The target is the signal recognition particle 19 kDa protein from Methanopyri.

Target sequence: MAETPTVKLKGKDRIVVWPAYFDADRSRSEGRKVPKRLAVRNPRLTELRHIAEKLGLNPKVQRDKRYPKRWWDDKGRLIVDKVESKRKTLLMIAEKLKERRES

Starting binder sequence: YFREIDEEIERLQEPIYQGEISPELKREMNRLLRKVKYRYRKGKLSKDARLDLKDFIELLETLLERIERLEKERNQ

Structure prediction before any mutation:
Amino acid sequence: MAETPTVKLKGKDRIVVWPAYFDADRSRSEGRKVPKRLAVRNPRLTELRHIAEKLGLNPKVQRDKRYPKRWWDDKGRLIVDKVESKRKTLLMIAEKLKERRES
Amino acid sequence: YFREIDEEIERLQEPIYQGEISPELKREMNRLLRKVKYRYRKGKLSKDARLDLKDFIELLETLLERIERLEKERNQ
């Protein structure tokens, strides 16, 4: 029986998610990983953590990590469960983040 | 920066992700939620701090909902 991407996953693949991935004020070369139309200004780690929890991605925060090229600027990162691919997971988060900011 | 709140949430969330809930976990989560709400209501806070506390409140409420769902599933 094929297992659904759900609740019992031990050893599930995890991805790193930086707030910079969703930042509308950054270019792709500056770290944005989603289309600008799905990005927001000043994405916050705690905000993303809540969104990831709502999506069932079991977020873990790493406050002491810094984004490589902007170590002085960034405020930590998330580790979340991957859904199919890193790209799809980031788009799911971005869509929810945009929805939250626009509602 | 709310390092203590971050650390408490991290400690309390891990059993939830393993499906290991208890009345004590629920009580601890509720106590943390009340503490954060008190700070949000009474603190002289920067804009960023207020946004973080609000996000923490929403996160804690979401985690409590997850605990309640797991309790309901266990009782069925």

Every structure and every effect on binding described here is a computed prediction, and none has been measured.

## Trial 1: L63M

Q: Leu63, in the binder's third helix, packs against the target's Glu53. What happens with the substitution L63M?

A: Predicted affinity falls sharply, and the variant cannot be placed on the target with confidence. Methionine is hydrophobic like leucine, but longer and more flexible. The compact, branched shape of leucine may be what fits here.

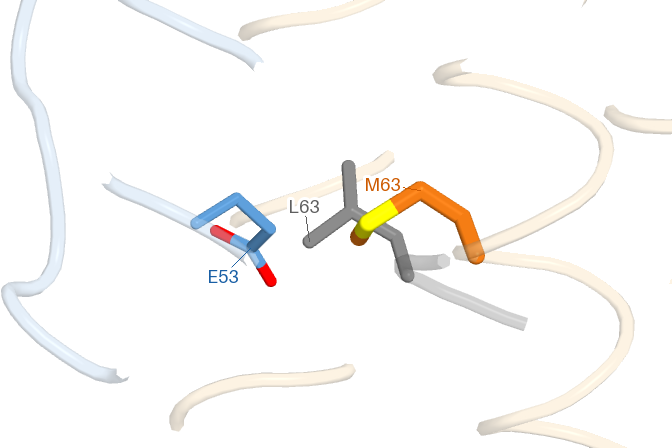
L63M beside target Glu53, with the old side chain in gray, the new one in orange and target residues in blue. Here and below, any dashes link polar atoms that lie close in one sampled model; the text counts only contacts that most of the models share.

## Trial 2: R66F

Q: One turn along the same helix, binder Arg66 forms a salt bridge with target Glu53 and a hydrogen bond with Asn58. How does R66F fare?

A: The modelled interaction gets much weaker, and no reliable pose emerges. A phenyl ring has neither a charge nor a hydrogen-bond donor, so it probably leaves these polar target groups without a partner.

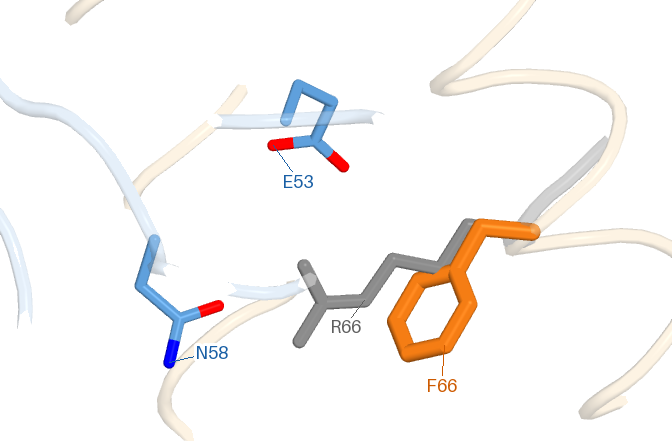
R66F laid onto the earlier design's pose, with target Glu53 and Asn58.

## Trial 3: E58D

Q: Binder Glu58, also in the third helix, rests on target His50 and forms a salt bridge with Arg100. What does shortening it with E58D do?

A: Predicted affinity is much higher, and this variant becomes the parent sequence. Asp58 keeps the same partners, while binder Asp52 loses its salt bridge with target Arg44. These contacts do not explain the gain. One possibility is that the shorter acid reaches Arg100 while giving up less freedom of movement.

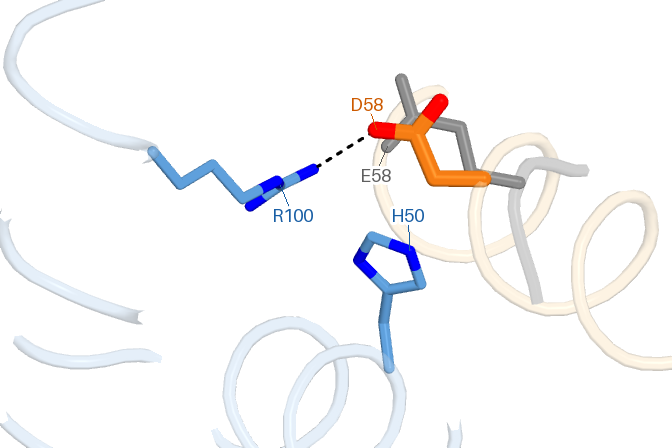
E58D with target His50 and Arg100.

## Trial 4: E10D

Q: In the binder's first helix, Glu10 only brushes target Arg49 and Val61. What follows from E10D?

A: Predicted binding is far weaker, with no dependable placement of the binder. Such faint original contacts hardly account for this. Aspartate is less suited to a helix than glutamate, so the cost may lie in the binder's own structure.

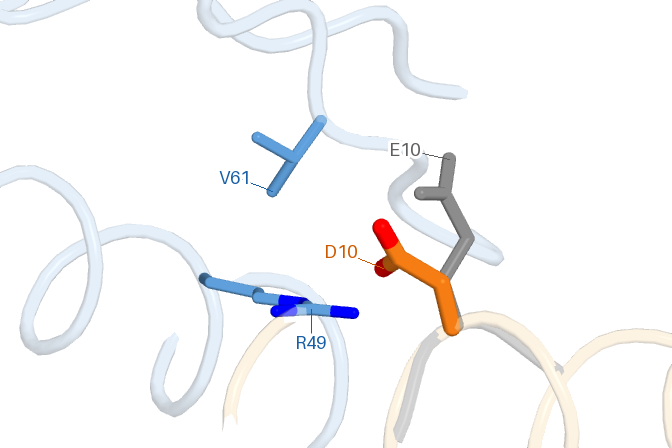
E10D superimposed on the earlier design's pose, with target Arg49 and Val61.

## Trial 5: D52E

Q: Binder Asp52, in the third helix, now makes only glancing contact with Arg44 in a target loop. What is the effect of lengthening it with D52E?

A: Predicted affinity rises, and D52E joins E58D in the parent sequence. Glu52 lightly touches target Thr46 as well as Arg44, but forms no salt bridge. The contact change is small, so glutamate's greater preference for helices may contribute along with its longer reach.

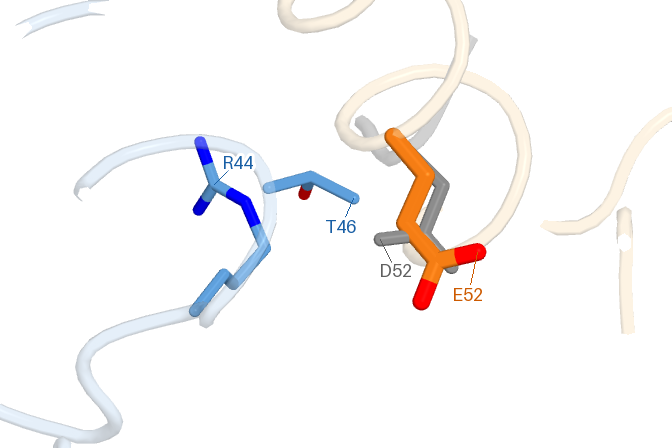
D52E with target Arg44 and Thr46.

## Trial 6: L51D

Q: The neighboring binder residue, Leu51, packs against target Arg44. How does an acid do in its place, as L51D?

A: The substitution is computed to be strongly unfavorable, and the pose becomes uncertain. An acid might seem a natural partner for arginine, but arginine also has a hydrocarbon stem and a flat face for nonpolar packing. Leucine probably covers that surface in a way aspartate cannot.

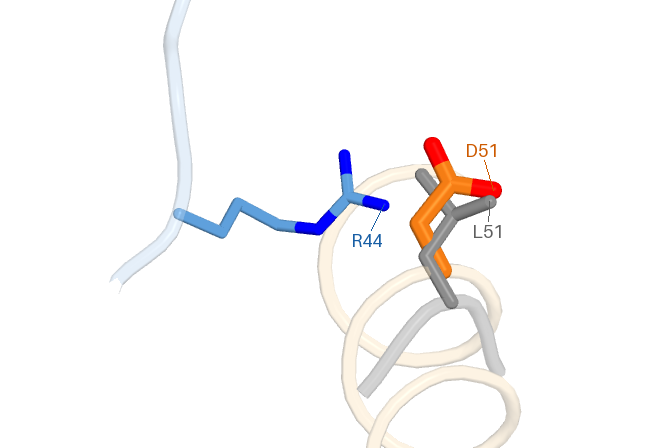
L51D next to target Arg44.

## Trial 7: D6E and L51D

Q: Asp6, in the binder's first helix, forms salt bridges with target Arg49 and Arg63 and packs on Arg63, while binder Leu51 lies against target Arg44. What happens when D6E is combined with L51D?

A: Predicted affinity is much lower. Glu6 keeps the salt bridge to Arg63 but loses Arg49, and Asp51 only grazes Arg44. Binder Asp55 also loses its hydrogen bond to the backbone of target Glu47 and sits near that residue's negative charge. L51D alone already brings a large predicted loss, so the share due to D6E is unknown.

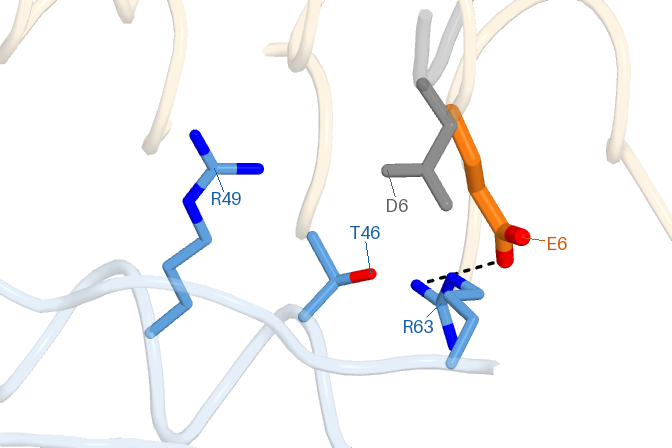
D6E with target Thr46, Arg49 and Arg63.

## Trial 8: E10D with Glu52 present

Q: Binder Glu10 still just skims target Arg49 and Val61. How does E10D behave now that the parent sequence carries D52E?

A: The modelled interaction again gets much weaker. This time Asp10 is seen to form a salt bridge with Arg49, but on the other binding helix Asp55 loses its hydrogen bond to the backbone of target Glu47 and lies close to its like charge. The binder may settle differently, at a cost the new salt bridge does not repay.

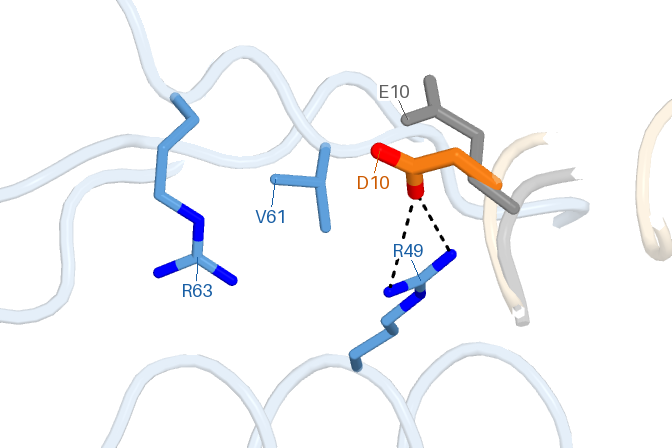
E10D with target Arg49, Val61 and Arg63.

## Trial 9: E10L

Q: What if binder Glu10, with its light touch on target Arg49 and Val61, becomes hydrophobic through E10L?

A: Predicted affinity is essentially unchanged, and the parent sequence keeps Glu10. Leu10 packs on Val61, in a target strand, so a negative charge appears dispensable here. Glutamate and leucine both sit comfortably in helices, which may be why they do equally well while aspartate does poorly.

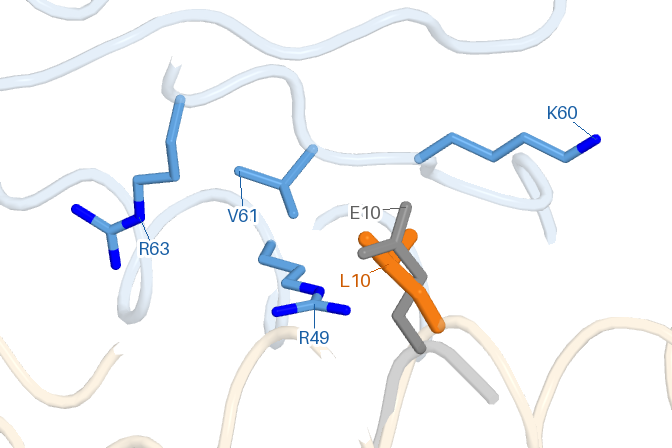
E10L with target Arg49, Lys60, Val61 and Arg63.

## Trial 10: L63R

Q: Binder Leu63 lies against the negatively charged target Glu53. What does the opposite charge do there, with L63R?

A: Predicted affinity drops steeply. The binder adopts a different pose, in which Arg63 hydrogen-bonds to target Asn42 and the backbone of Asp73 instead of pairing with Glu53. Together with the methionine result, this suggests that the original arrangement has little room for a long side chain at this position.

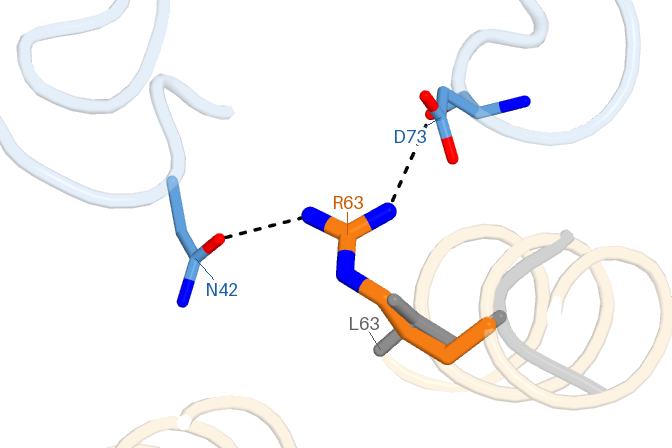
L63R with target Asn42 and Asp73, the old binder laid onto the new pose.

## Trial 11: L51I and E65T

Q: In the binder's third helix, Leu51 packs on target Arg44 and Glu65 makes marginal contact with Lys54. How do L51I and E65T fare together?

A: The pair is computed to be highly unfavorable, leaving no trustworthy pose. Isoleucine and threonine both branch close to the backbone, which tends to suit helices less well. Altered packing on Arg44 or the loss of an acid near Lys54 could also matter, and the substitutions cannot be judged separately.

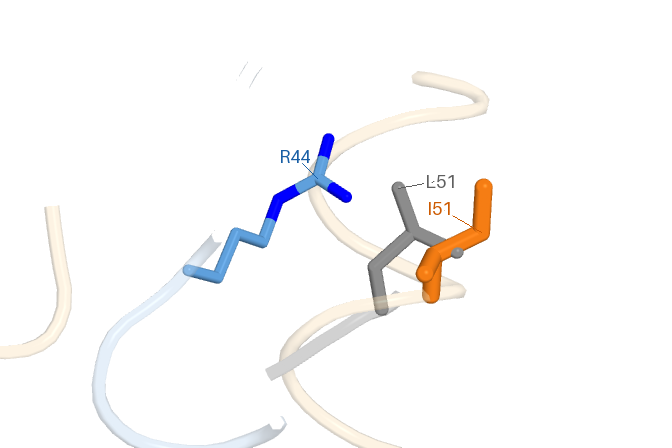
L51I next to target Arg44.

## Trial 12: D55S

Q: Binder Asp55, in the third helix, forms salt bridges with target Arg44 and Arg100, hydrogen-bonds to Thr46 and the backbone of Glu47, and packs against Thr46 and Glu47. What comes of D55S?

A: Predicted binding becomes much weaker. Ser55 retains only packing on Thr46 and a hydrogen bond to Arg100. Binder Glu52 picks up a salt bridge with Arg44, but this does not make up the difference. A neutral hydroxyl probably cannot replace a carboxylate that links the arginines and also accepts a backbone hydrogen bond.

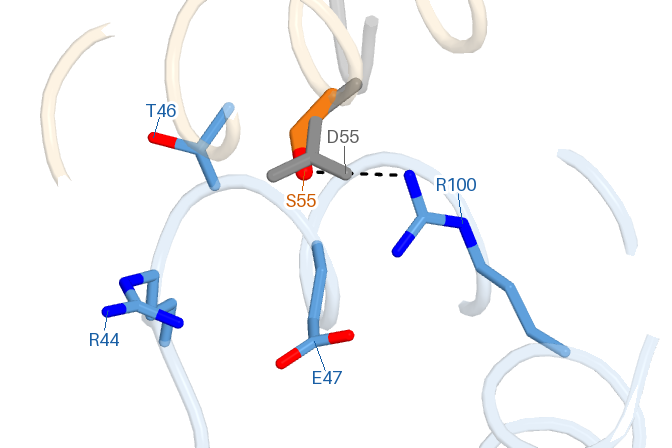
D55S with target Arg44, Thr46, Glu47 and Arg100.

## Trial 13: L51M and L63A

Q: Binder Leu51 and Leu63 rest on target Arg44 and Glu53, respectively. What is the result of L51M together with L63A?

A: Predicted affinity is far lower, and the complex has no well-defined arrangement. Alanine would remove most of the packing surface at position 63, while methionine would change the shape presented to Arg44. Either could be responsible, though the result fits the earlier losses on replacing these leucines.

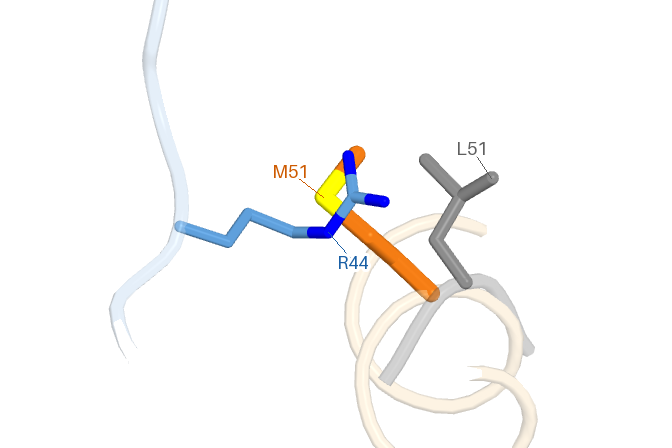
L51M overlaid on the earlier design's pose, with target Arg44.

## Trial 14: E52G

Q: Binder Glu52 has only slight contact with target Arg44 and Thr46. What happens when E52G removes its side chain?

A: The modelled interaction weakens greatly. Gly52 has no lasting contact with the target, and binder Asp55 loses its hydrogen bond to the backbone of target Glu47. Glycine may loosen the helical turn that positions Asp55. The order at position 52, glutamate ahead of aspartate and glycine, is consistent with a need for helix stability.

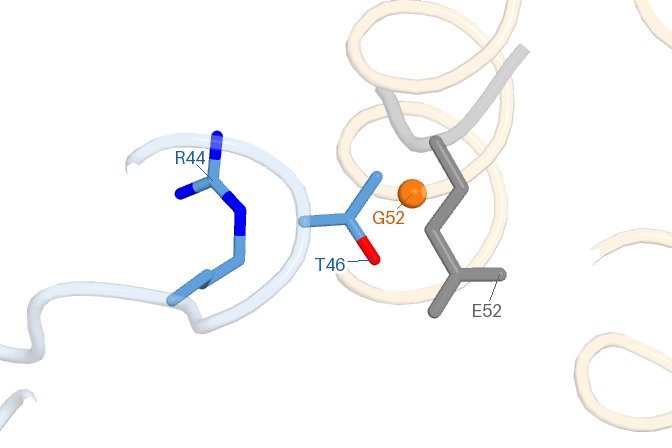
E52G with target Arg44 and Thr46.

## Trial 15: D48R and F56Y

Q: Binder Asp48, early in the third helix, has no persistent target contact, while Phe56 packs on target Thr46. What do D48R and F56Y do together?

A: Predicted binding is stronger, and both substitutions enter the parent sequence. Arg48 hydrogen-bonds to target Asn42 and packs on Arg44, and Tyr56 keeps the ring contact with Thr46. Binder Glu52 now packs on Thr46 too, although Asp55 sits close to the like charge of target Glu47. The added reach onto the Asn42 and Arg44 loop is a plausible reason for the gain, but neither substitution is tested alone.

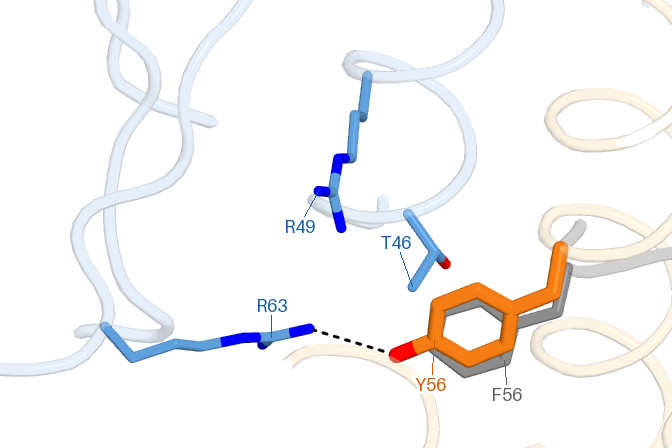
F56Y with target Thr46, Arg49 and Arg63.

## Trial 16: Y1T and D55W

Q: Tyr1, at the binder's amino terminus, packs on target Arg63, and binder Asp55 engages target Arg44, Thr46, Glu47 and Arg100. How does the combination of Y1T and D55W turn out?

A: Predicted affinity falls a long way, and no convincing pose is found. Tryptophan would put a large, uncharged ring system into a close-fitting polar site. Given the serine result, D55W is the likelier cause, though this pair does not isolate it.

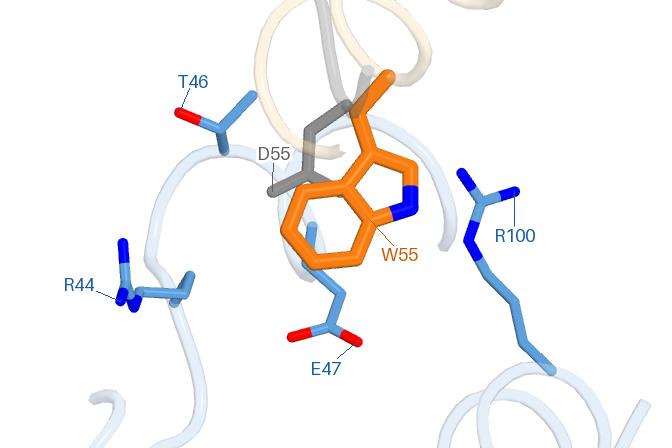
D55W with target Arg44, Thr46, Glu47 and Arg100.

## Trial 17: Y1D

Q: What happens if only binder Tyr1, whose ring lies against target Arg63, is changed, through Y1D?

A: Predicted binding stays about the same, and the parent sequence retains Tyr1. Asp1 makes no stable contact with the target, so the terminal ring's packing seems to contribute little. This adds to the suspicion that D55W drives the loss in the previous trial.

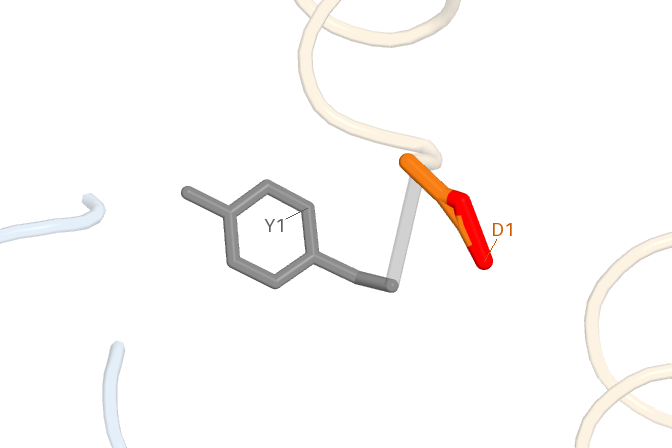
Y1D with the old binder laid onto the new pose and no target residue close enough to be drawn.

## Trial 18: D55E

Q: Binder Asp55 pairs with target Arg44 and Arg100 and hydrogen-bonds to Thr46 and the Glu47 backbone. What does D55E do, keeping the charge but adding length?

A: This substitution is computed to be very unfavorable. Glu55 keeps the salt bridges, the packing on Thr46 and Glu47, and the nearness to Glu47's charge, but the hydrogen bonds to Thr46 and the Glu47 backbone disappear. Charge alone therefore seems insufficient, and the site appears to need a carboxylate at aspartate's exact reach.

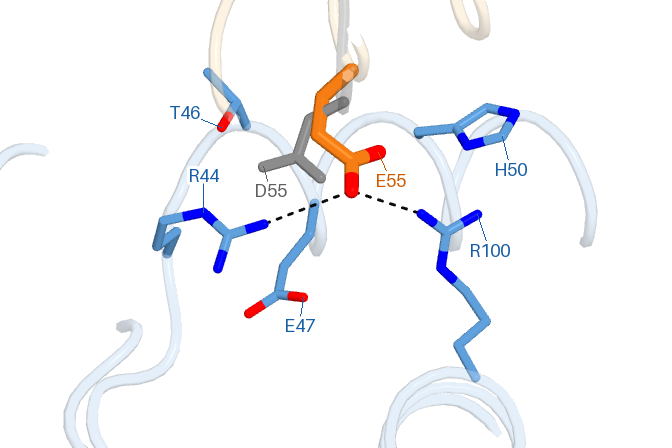
D55E with target Arg44, Thr46, Glu47, His50 and Arg100.

## Trial 19: E73L

Q: Binder Glu73, near the end of the third helix, has no sustained contact with the target. What is the effect of E73L?

A: Predicted affinity holds steady, and the substitution is not carried forward. Leu73 does not engage the target either, as expected for a position outside the interface.

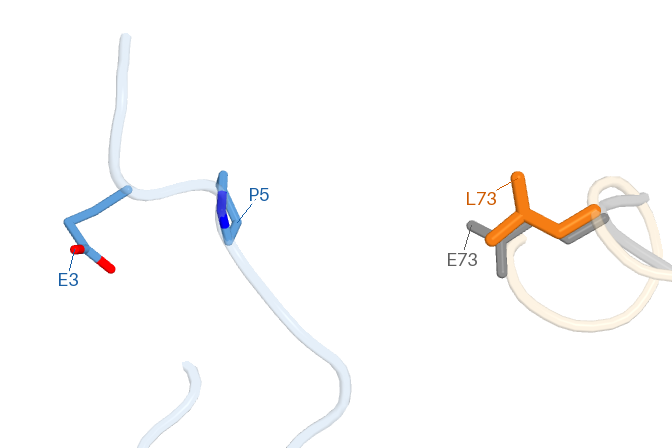
E73L with target Glu3 and Pro5.

## What this target wants from a binder

The best design comes from trial 15 and carries D48R, D52E, F56Y and E58D. Its predicted affinity is much higher than that of the starting binder, and its interface is modelled with confidence.

Final binder sequence: YFREIDEEIERLQEPIYQGEISPELKREMNRLLRKVKYRYRKGKLSKRARLELKDYIDLLETLLERIERLEKERNQ

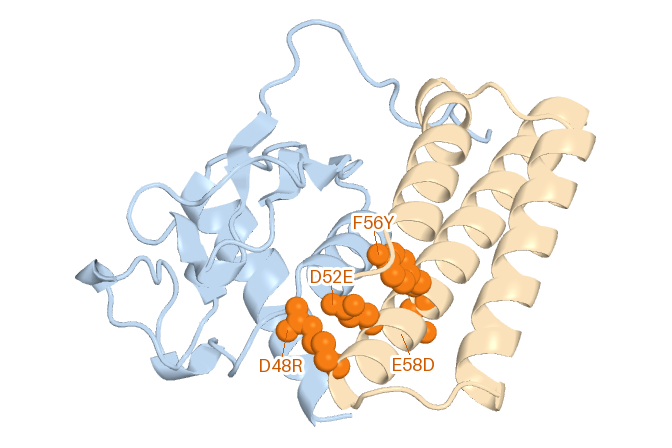
The whole final complex, with the target in pale blue, the binder in pale orange and the side chains that differ from the start as orange spheres.

The predictions favor short, precisely placed acids in the middle of the binder's third helix. Asp55 links target Arg44 and Arg100 and hydrogen-bonds to Thr46 and the Glu47 backbone, and neither serine nor glutamate can stand in for it. At binder position 58, facing target His50 and Arg100, aspartate also does better than glutamate.

Around these acids, the predictions favor keeping binder Leu51 against target Arg44, Leu63 against Glu53, and Arg66 paired with Glu53 and Asn58. Glutamate is the preferred residue of those tried at binder position 52, and Arg48 and Tyr56 are favored as a pair. Binder Leu59 and Thr62 add packing along the target helix that bears Glu53, and Glu65 pairs with target Lys54, but their individual importance is untested.

On the binder's first helix, Asp6 pairs with target Arg49 and Arg63, Ile9 packs on Arg49, and Gln13 and Tyr17 hydrogen-bond to the Pro59 backbone and to Arg49 and Glu53, respectively. None is changed on its own, so their roles rest on the modelled structure. Binder positions 1 and 73 look tolerant, and position 10 accepts glutamate or leucine.

The predictions argue against aspartate at binder positions 10 and 51, glycine at 52, methionine or arginine at 63, and phenylalanine at 66. They also warn against judging by charge alone: several variants that keep or gain a salt bridge have much weaker predicted binding, and a recurring feature among them is the lost hydrogen bond from binder position 55 to the backbone of target Glu47.